Interviewer: The target is a YlxR domain-containing protein from Bacillota: MKEKPLRLDCVNNIRKEKDSLLRIVLTPSGTVEVDPTGKMNGRGAYLTPDTQTLEKAIKTKRLEKTLGVVIDEKVYQKIRRYLVD

The starting antibody Fv, with heavy (H:) and light (L:) chains each numbered sequentially, is: VH: QVQLQQSGAELVKPGASVKLSCKASGYTFTNYFMQWVKQRPGQGLEWIGEIYLGNGDTNYNQKFKGKATLTVDTSSSTAYMQLSSLTSEDSAVYYCANLRPPGAYWGQGTTLTVSS VL: DVVMTQTPLSLPVSLGDQASISCRSSQSLNPIFSAFLFHWYLQKPGQSPKLLIYKGSNRASGVPDRFSGSGSGTDFTLKISRVEAEDLGVYFCSQRTVDGITFGGGTKLEIK

In silico complex, binder last:
């Protein structure tokens, strides 16, 4: 069975293959980081890295709600580096 | 139609500085990064850095920190790259590009020649 | 500090041949998101690069279906099923990483 792992895109509320989603991590030290490798320690939230999804995430605060923390604008700026529309 | 129009070729002396420009048209300038890429003759592509055109936020290849300075003028839809303390190693074609797929767009390139 | 290694550096072909170009990232473990950030460009003589394949396998607009991309993790492949004269030039792979964008060294596709 060659099924790929799925994760929830927390912004669009759909399950997609993990390697199509950008991981945002709340690290054990309490910082929020963009994790394009998927290997950083901490609790992850995932989103589709396109412009529409990022704008929705900012407007709805879905990443903050999923991770349970306030997210600095610098994190959203870093996400913009990974967008593929 | 998206277009990236770069400034013309430059011939400069070692030790000088030069400022290259890239004027964008055909898209909402402030929603994108502008990437800058170096290509020496017969060599591959080197990413220099990027600037977010909406707020001027930059991210540089460590190799080019102190060499390249990226700025933007949103009123003219123009991005700039200043190269300082020029040496012969800076002789290359320099591209500006919008590399967000699927709509990747490259300028025509600016040839910089550093000659004593 | 990611290095993208392309092989071969030069690929001489006859028109109509199948061609295969490989690209390997020095980032040894990237099982998540690696293909999404991975793209191929073609630079024809005297021209700027153009996007050919994005997200590992998606053809850019206007790219014929004889081009295909595959791979994940650190290893990616571009294939051309039947090379045409318009396909000649230098192919570059690229990947977005935490350090920015890294390009491979290029593969020159040329007539033997």
């Amino acid at each position: 069975m060659k099924e790929k792992p799925l994760r929830l895109d927390c912004v669009n509320n759909i399950r997609k293959e993990k390697d199509s989603l950008l991981r945002i991590v709340l690290t054990p030290s309490g910082t929020v980081e963009v994790d394009p490798t998927g290997k950083m320690n901490g609790r992850g939230a995932y989103l589709t890295p396109d412009t529409q999804t990022l704008e929705k995430a900012i407007k709805t605060k879905r990443l903050e709600k999923t991770l349970g923390v306030v997210i600095d604008e610098k994190v959203y700026q870093k996400i913009r580096r990974y967008l593929v529309d | 139609q998206v277009q990236l129009q770069q400034s013309g070729a430059e011939l400069v002396k070692p030790g000088a500085s030069v400022k290259l420009s890239c004027k964008a048209s055909g898209y909402t300038f402030t929603n994108y990064f502008m990437q800058w890429v170096k290509q020496r003759p017969g060599q591959g592509l080197e990413w220099i850095g990027e600037i977010y055109l909406g707020n001027g936020d930059t991210n540089y290849n460590q190799k080019f920190k102190g060499k390249a300075t990226l700025t933007v003028d949103t009123s003219s839809s123009t991005a700039y790259m200043q190269l300082s303390s020029l040496t012969s190693e800076d002789s290359a074609v320099y591209y500006c590009a919008n590399l967000r797929p699927p709509g990747a767009y490259w300028g025509q390139g600016t040839t910089l020649t550093v000659s004593s | 500090d990611v290095v993208m290694t392309q092989t071969p550096l030069s690929l001489p072909v006859s028109l109509g041949d199948q061609a295969s170009i490989s690209c390997r990232s020095s980032q040894s473990l990237n099982p998540i998101f690696s293909a999404f950030l991975f793209h191929w460009y073609l630079q024809k003589p005297g021209q700027s690069p153009k996007l050919l394949i994005y997200k590992g396998s998606n053809r850019a607009s206007g790219v014929p279906d004889r081009f295909s991309g595959s791979g994940s993790g650190t290893d990616f492949t571009l294939k051309i099923s039947r090379v045409e004269a318009e396909d000649l030039g230098v192919y570059f792979c690229s990947q977005r990483t935490v350090d920015g964008i890294t390009f491979g060294g290029g593969t020159k596709l040329e007539i033997k």

Designer: Every structure and outcome here is predicted, and none is measured.

Interviewer: What does L:F36M in CDR-L1 do? The phenylalanine rests on the target's P49 and V84.

Designer: It is predicted to be harmless. Methionine keeps P49 and trades V84 for S20, so a flexible hydrophobic chain seems an adequate substitute for the ring.

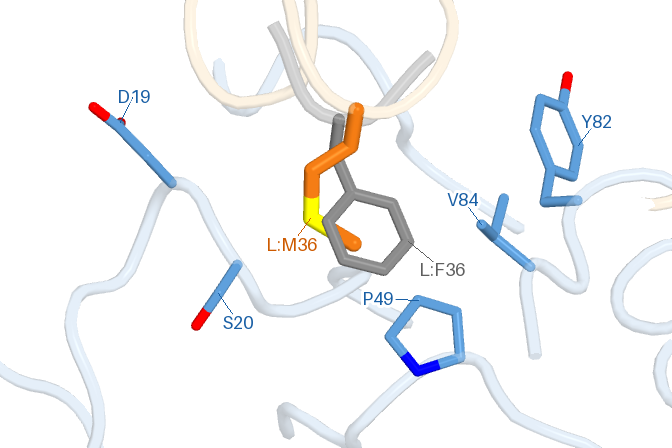
L:F36M near D19, S20, P49, Y82 and V84, with the old side chain gray, the new one orange and target residues blue. These views use one predicted model apiece and draw its polar contacts as dashes; only those that persist from model to model count as bonds in the text.

Interviewer: And H:P102S, where the CDR-H3 proline lies against the target's D85?

Designer: The modelled interaction gets weaker. No reliable pose emerges, but proline's rigidity may help shape this loop.

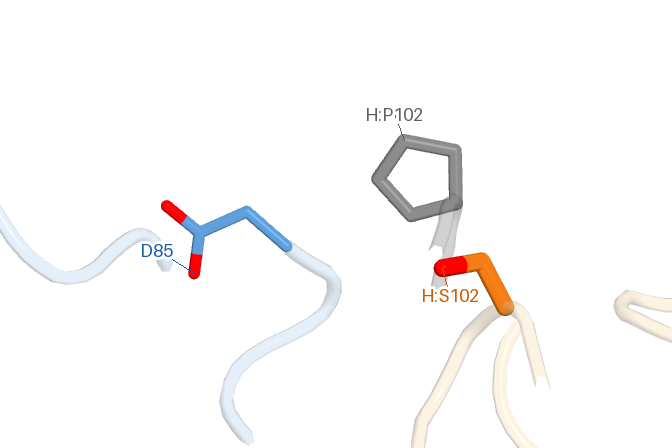
H:P102S beside the target's D85.

Interviewer: H:E50 in CDR-H2 only grazes the target's R81. What about H:E50V?

Designer: That is a large predicted loss, with no dependable pose. The glutamate's charge may matter near the arginine, despite so little contact.

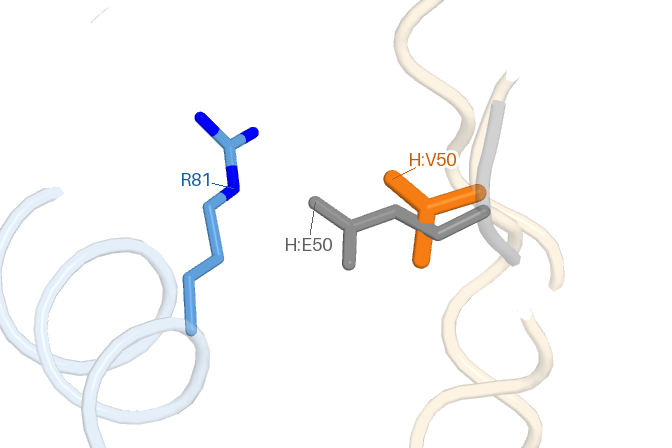
H:E50V overlaid on the parent's pose, with the target's R81.

Interviewer: H:E50Q keeps the shape of that glutamate near R81. How does it fare?

Designer: Predicted affinity again falls sharply, and the pose is uncertain. Both replacements remove the negative charge, which suggests that shape alone is insufficient.

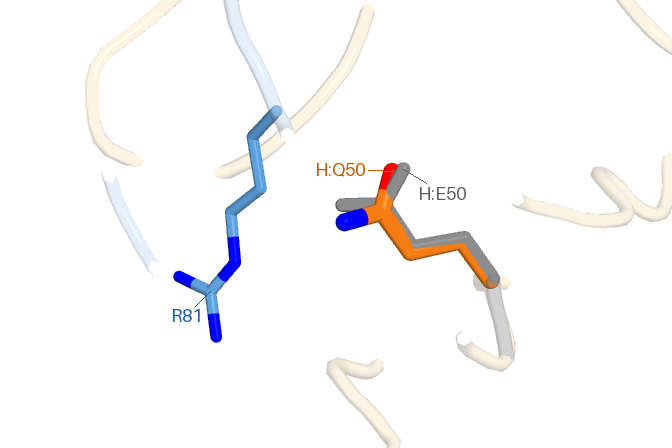
H:E50Q overlaid on the parent's pose, with the target's R81.

Interviewer: What about H:F33E, replacing a CDR-H1 ring that lies against the target's R80 and R81?

Designer: Predicted affinity holds level. The glutamate only brushes those arginines, and CDR-H3 loses contacts with V84 and D85. New CDR-L1 contacts with D19, P36 and Y82 may compensate.

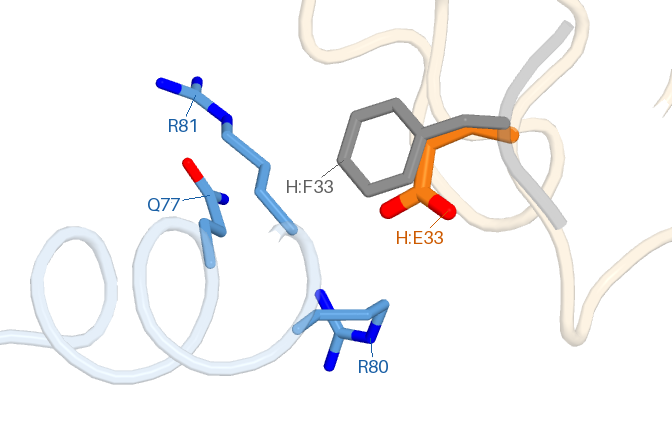
H:F33E with the target's Q77, R80 and R81.

Interviewer: Back at the proline against D85, what does H:P102N do?

Designer: It is predicted to destabilize the complex severely, leaving no trustworthy pose. As with serine, a loosened loop is plausible, though why asparagine costs more is unclear.

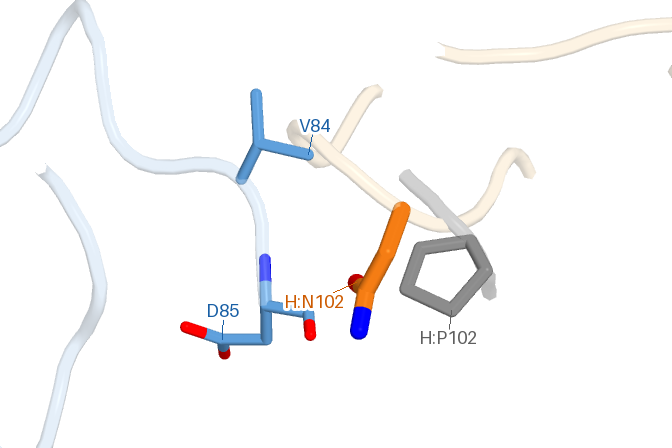
H:P102N overlaid on the parent's pose, with the target's V84 and D85.

Interviewer: L:L37 in CDR-L1 sits against the target's Y82. What happens with L:L37N?

Designer: It is predicted to be harmful. The pose is unresolved, but a polar amide probably suits the tyrosine ring less well than leucine does.

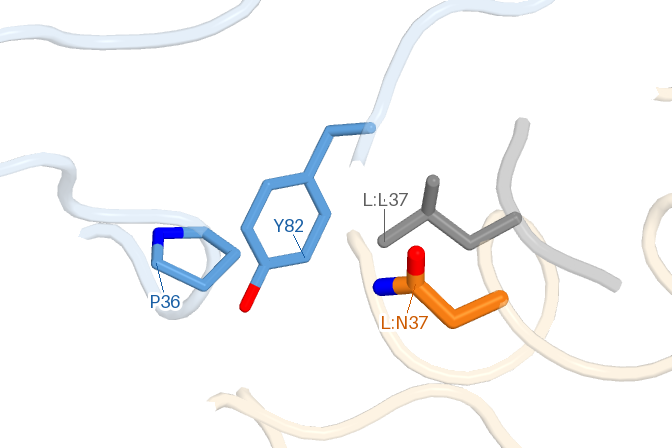
L:L37N with the target's P36 and Y82.

Interviewer: And H:Y52V, at the CDR-H2 tyrosine touching the target's Q77 and R80?

Designer: Predicted affinity falls. Valine hardly reaches Q77 and loses R80, so it is probably too short to cover this helix.

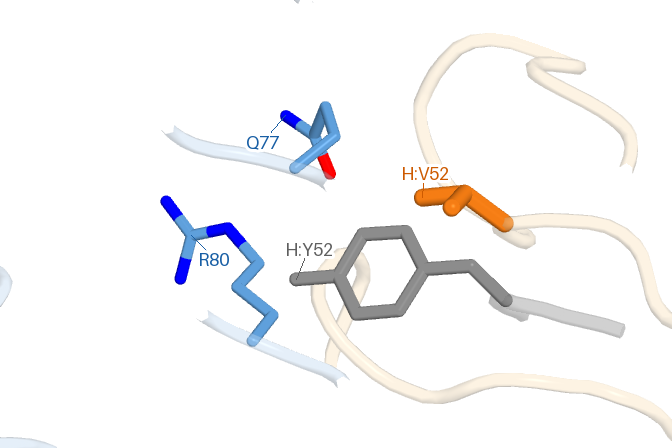
H:Y52V with the target's Q77 and R80.

Interviewer: L:V98 in CDR-L3 contacts the target's P36. How does L:V98E do?

Designer: The modelled interaction is about as strong as the parent's. Glutamate leaves P36 and just skims Y82, while L:I32 picks up D19. The valine's contact seems dispensable.

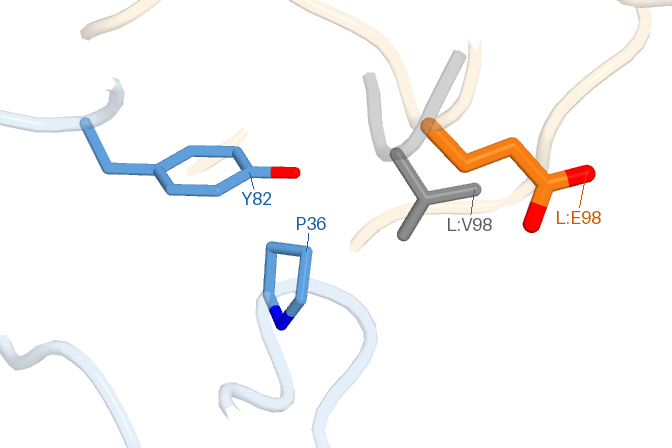
L:V98E with the target's P36 and Y82.

Interviewer: What about L:I32K in CDR-L1, where isoleucine touches the target's G38?

Designer: That is a predicted gain, and this design becomes the parent. Lysine forms a salt bridge with E17 and lies against D19, so its positive charge likely suits this acidic patch. L:N30 also gains a hydrogen bond to D19, although H:P101 loses its contacts with V84 and D85.

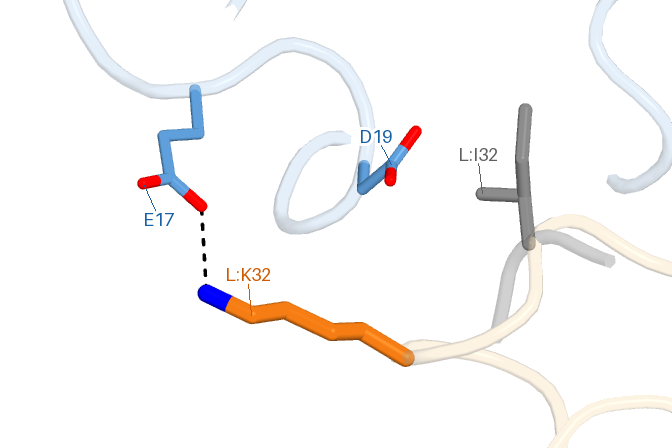
L:I32K with the target's E17 and D19, the earlier binder overlaid on the new pose.

Interviewer: With that lysine engaging E17 and D19, what does L:K32Y do?

Designer: The modelled interaction weakens, so lysine stays. Tyrosine touches the target's P5 and D19, but the salt bridge and the L:N30 hydrogen bond to D19 disappear. Like isoleucine, it lacks the charge this site appears to favor.

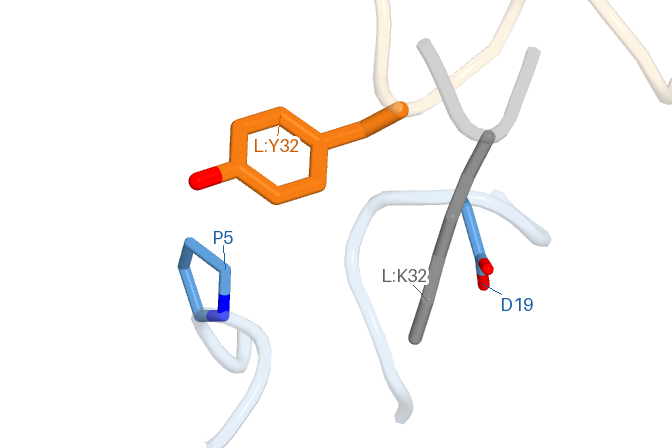
L:K32Y with the target's P5 and D19, the earlier binder overlaid on the new pose.

Interviewer: H:R100 in CDR-H3 hydrogen-bonds to the target's T51 and D85 backbone, and makes a salt bridge with D85. What about H:R100W?

Designer: It is predicted to destabilize the complex. Tryptophan leans on R80 instead, and even the distant bridge from L:K32 to E17 is lost. A bulky neutral ring probably cannot replace the charge pairing with D85.

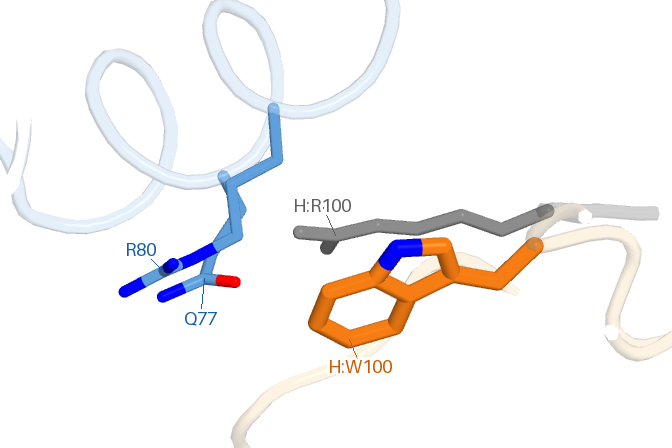
H:R100W with the target's Q77 and R80, the earlier binder overlaid on the new pose.

Interviewer: And H:R100K, for the same arginine between T51 and D85?

Designer: Predicted affinity rises, and the mutation joins L:I32K in the parent. Lysine gives up T51 but keeps the salt bridge and backbone hydrogen bond to D85, while L:L29 gains the target's T37. Retaining the charge probably matters, though the contacts don't clearly explain lysine's advantage.

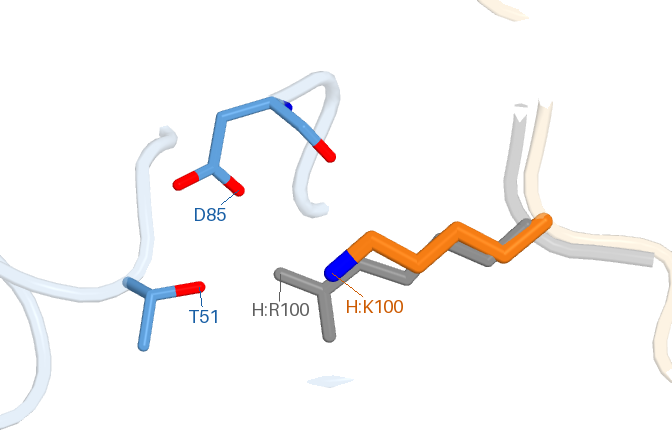
H:R100K with the target's T51 and D85.

Interviewer: In this parent, L:F33 in CDR-L1 nestles among the target's L22, P36, P49, Y82 and V84. What does L:F33L do?

Designer: It is predicted to be helpful and is carried forward. Leucine retains only P36 from that group, but its backbone hydrogen-bonds to the backbone of D19. L:N30 gains a hydrogen bond to the L21 backbone, and L:P31 meets D19. The smaller side chain may let the loop settle more snugly.

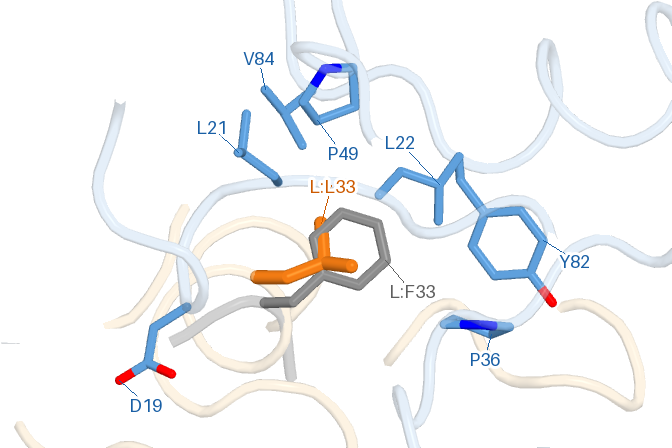
L:F33L with the target's D19, L21, L22, P36, P49, Y82 and V84.

Interviewer: What about H:F33D, at the heavy-chain ring against R80 and R81?

Designer: That gives a predicted loss. Aspartate and H:E50 both form salt bridges with R81, but this position loses R80, H:N55 loses its hydrogen bond to Q77, and H:N59 leaves R81. Glutamate was tolerated in an earlier parent, so the cost may reflect aspartate's shorter reach more than its charge.

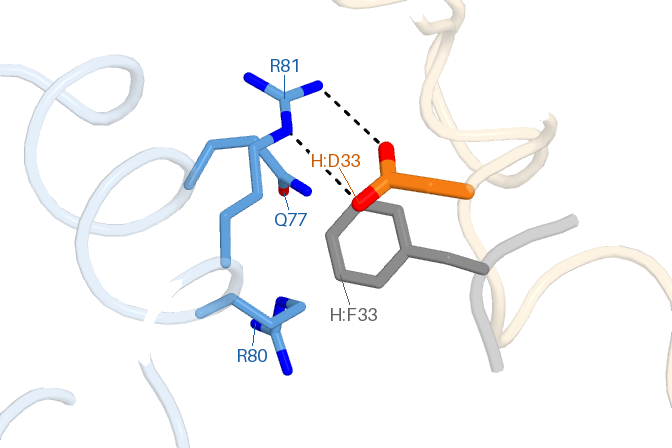
H:F33D with the target's Q77, R80 and R81.

Interviewer: L:T97 in CDR-L3 has only a glancing contact with the target's Y82. And L:T97S?

Designer: There is essentially no predicted change. The serine's backbone hydrogen-bonds to Y82, while L:F36 loses S20. Threonine's methyl group appears to contribute little.

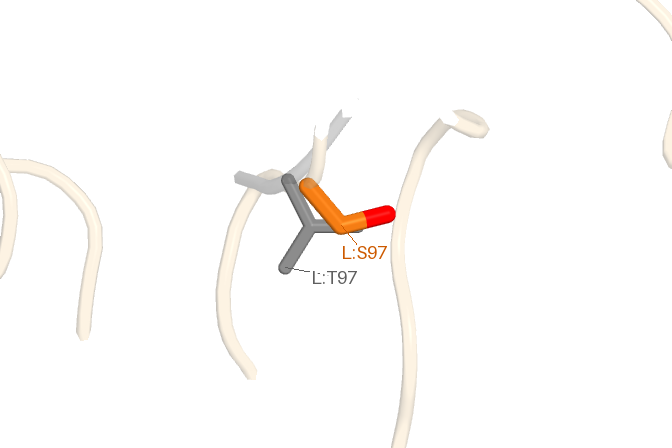
L:T97S, with no target residue close enough to be drawn.

Interviewer: H:Y52 now rests on the target's R80. How does H:Y52W fare?

Designer: Predicted affinity barely moves. Tryptophan keeps R80, though H:D57 loses its salt bridge with R81. Either aromatic ring seems to provide the reach that valine lacks.

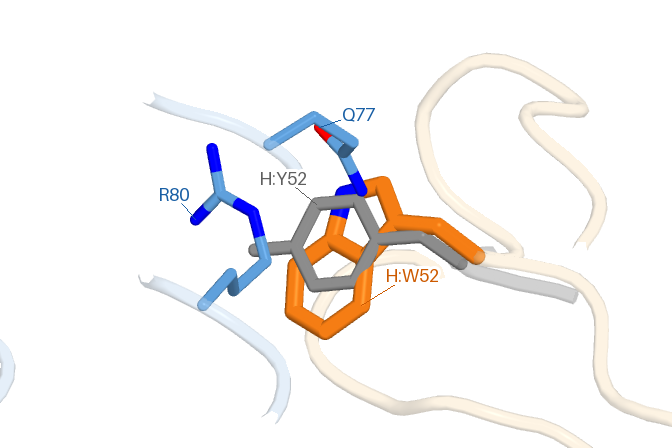
H:Y52W with the target's Q77 and R80.

Interviewer: And L:P31S, where the CDR-L1 proline touches the target's D19?

Designer: It is predicted to be neutral, so the parent stands. Serine hydrogen-bonds to D19, perhaps making up for the lost packing and rigidity.

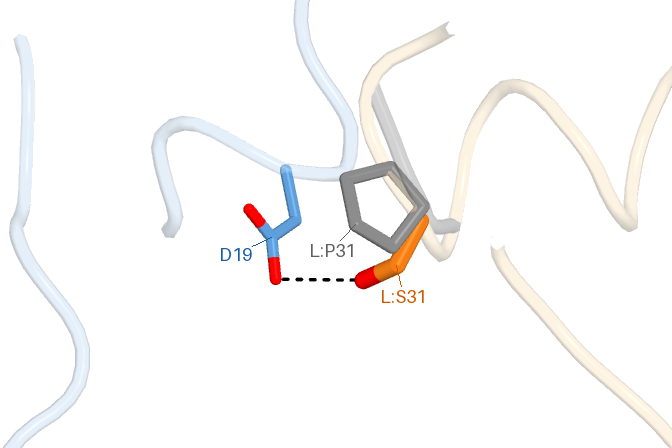
L:P31S beside the target's D19.

Interviewer: Which design is best overall?

Designer: L:I32K+H:R100K+L:F33L, a large predicted gain over the start, with a confidently modelled interface. Its sequence is: VH: QVQLQQSGAELVKPGASVKLSCKASGYTFTNYFMQWVKQRPGQGLEWIGEIYLGNGDTNYNQKFKGKATLTVDTSSSTAYMQLSSLTSEDSAVYYCANLKPPGAYWGQGTTLTVSS VL: DVVMTQTPLSLPVSLGDQASISCRSSQSLNPKLSAFLFHWYLQKPGQSPKLLIYKGSNRASGVPDRFSGSGSGTDFTLKISRVEAEDLGVYFCSQRTVDGITFGGGTKLEIK

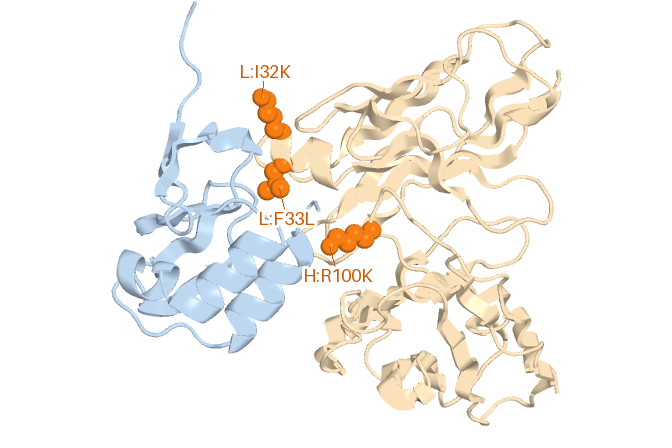
The final complex, with the target pale blue, the binder pale orange and the mutated side chains as orange spheres.

Interviewer: What does this target want from a binder?

Designer: The predictions favor a positive charge at each of two acidic sites: lysine at L:32 for the target's E17, and lysine at H:100 for its D85. They prefer leucine to phenylalanine at L:33, within a loop that hydrogen-bonds to the target backbone at D19, L21 and P36. A hydrophobic side chain suits L:37, against Y82.

Along the target helix carrying Q77, R80 and R81, they favor an aromatic ring at H:52 and glutamate at H:50. H:N55, H:D57 and L:R96 also make polar contacts there, though their importance is untested. L:31, L:36, L:97 and L:98 tolerate the substitutions tried.

The predictions argue against neutralizing H:E50, replacing H:P102, shrinking H:Y52, making L:37 polar, putting aspartate at H:33, or swapping either lysine for an aromatic ring.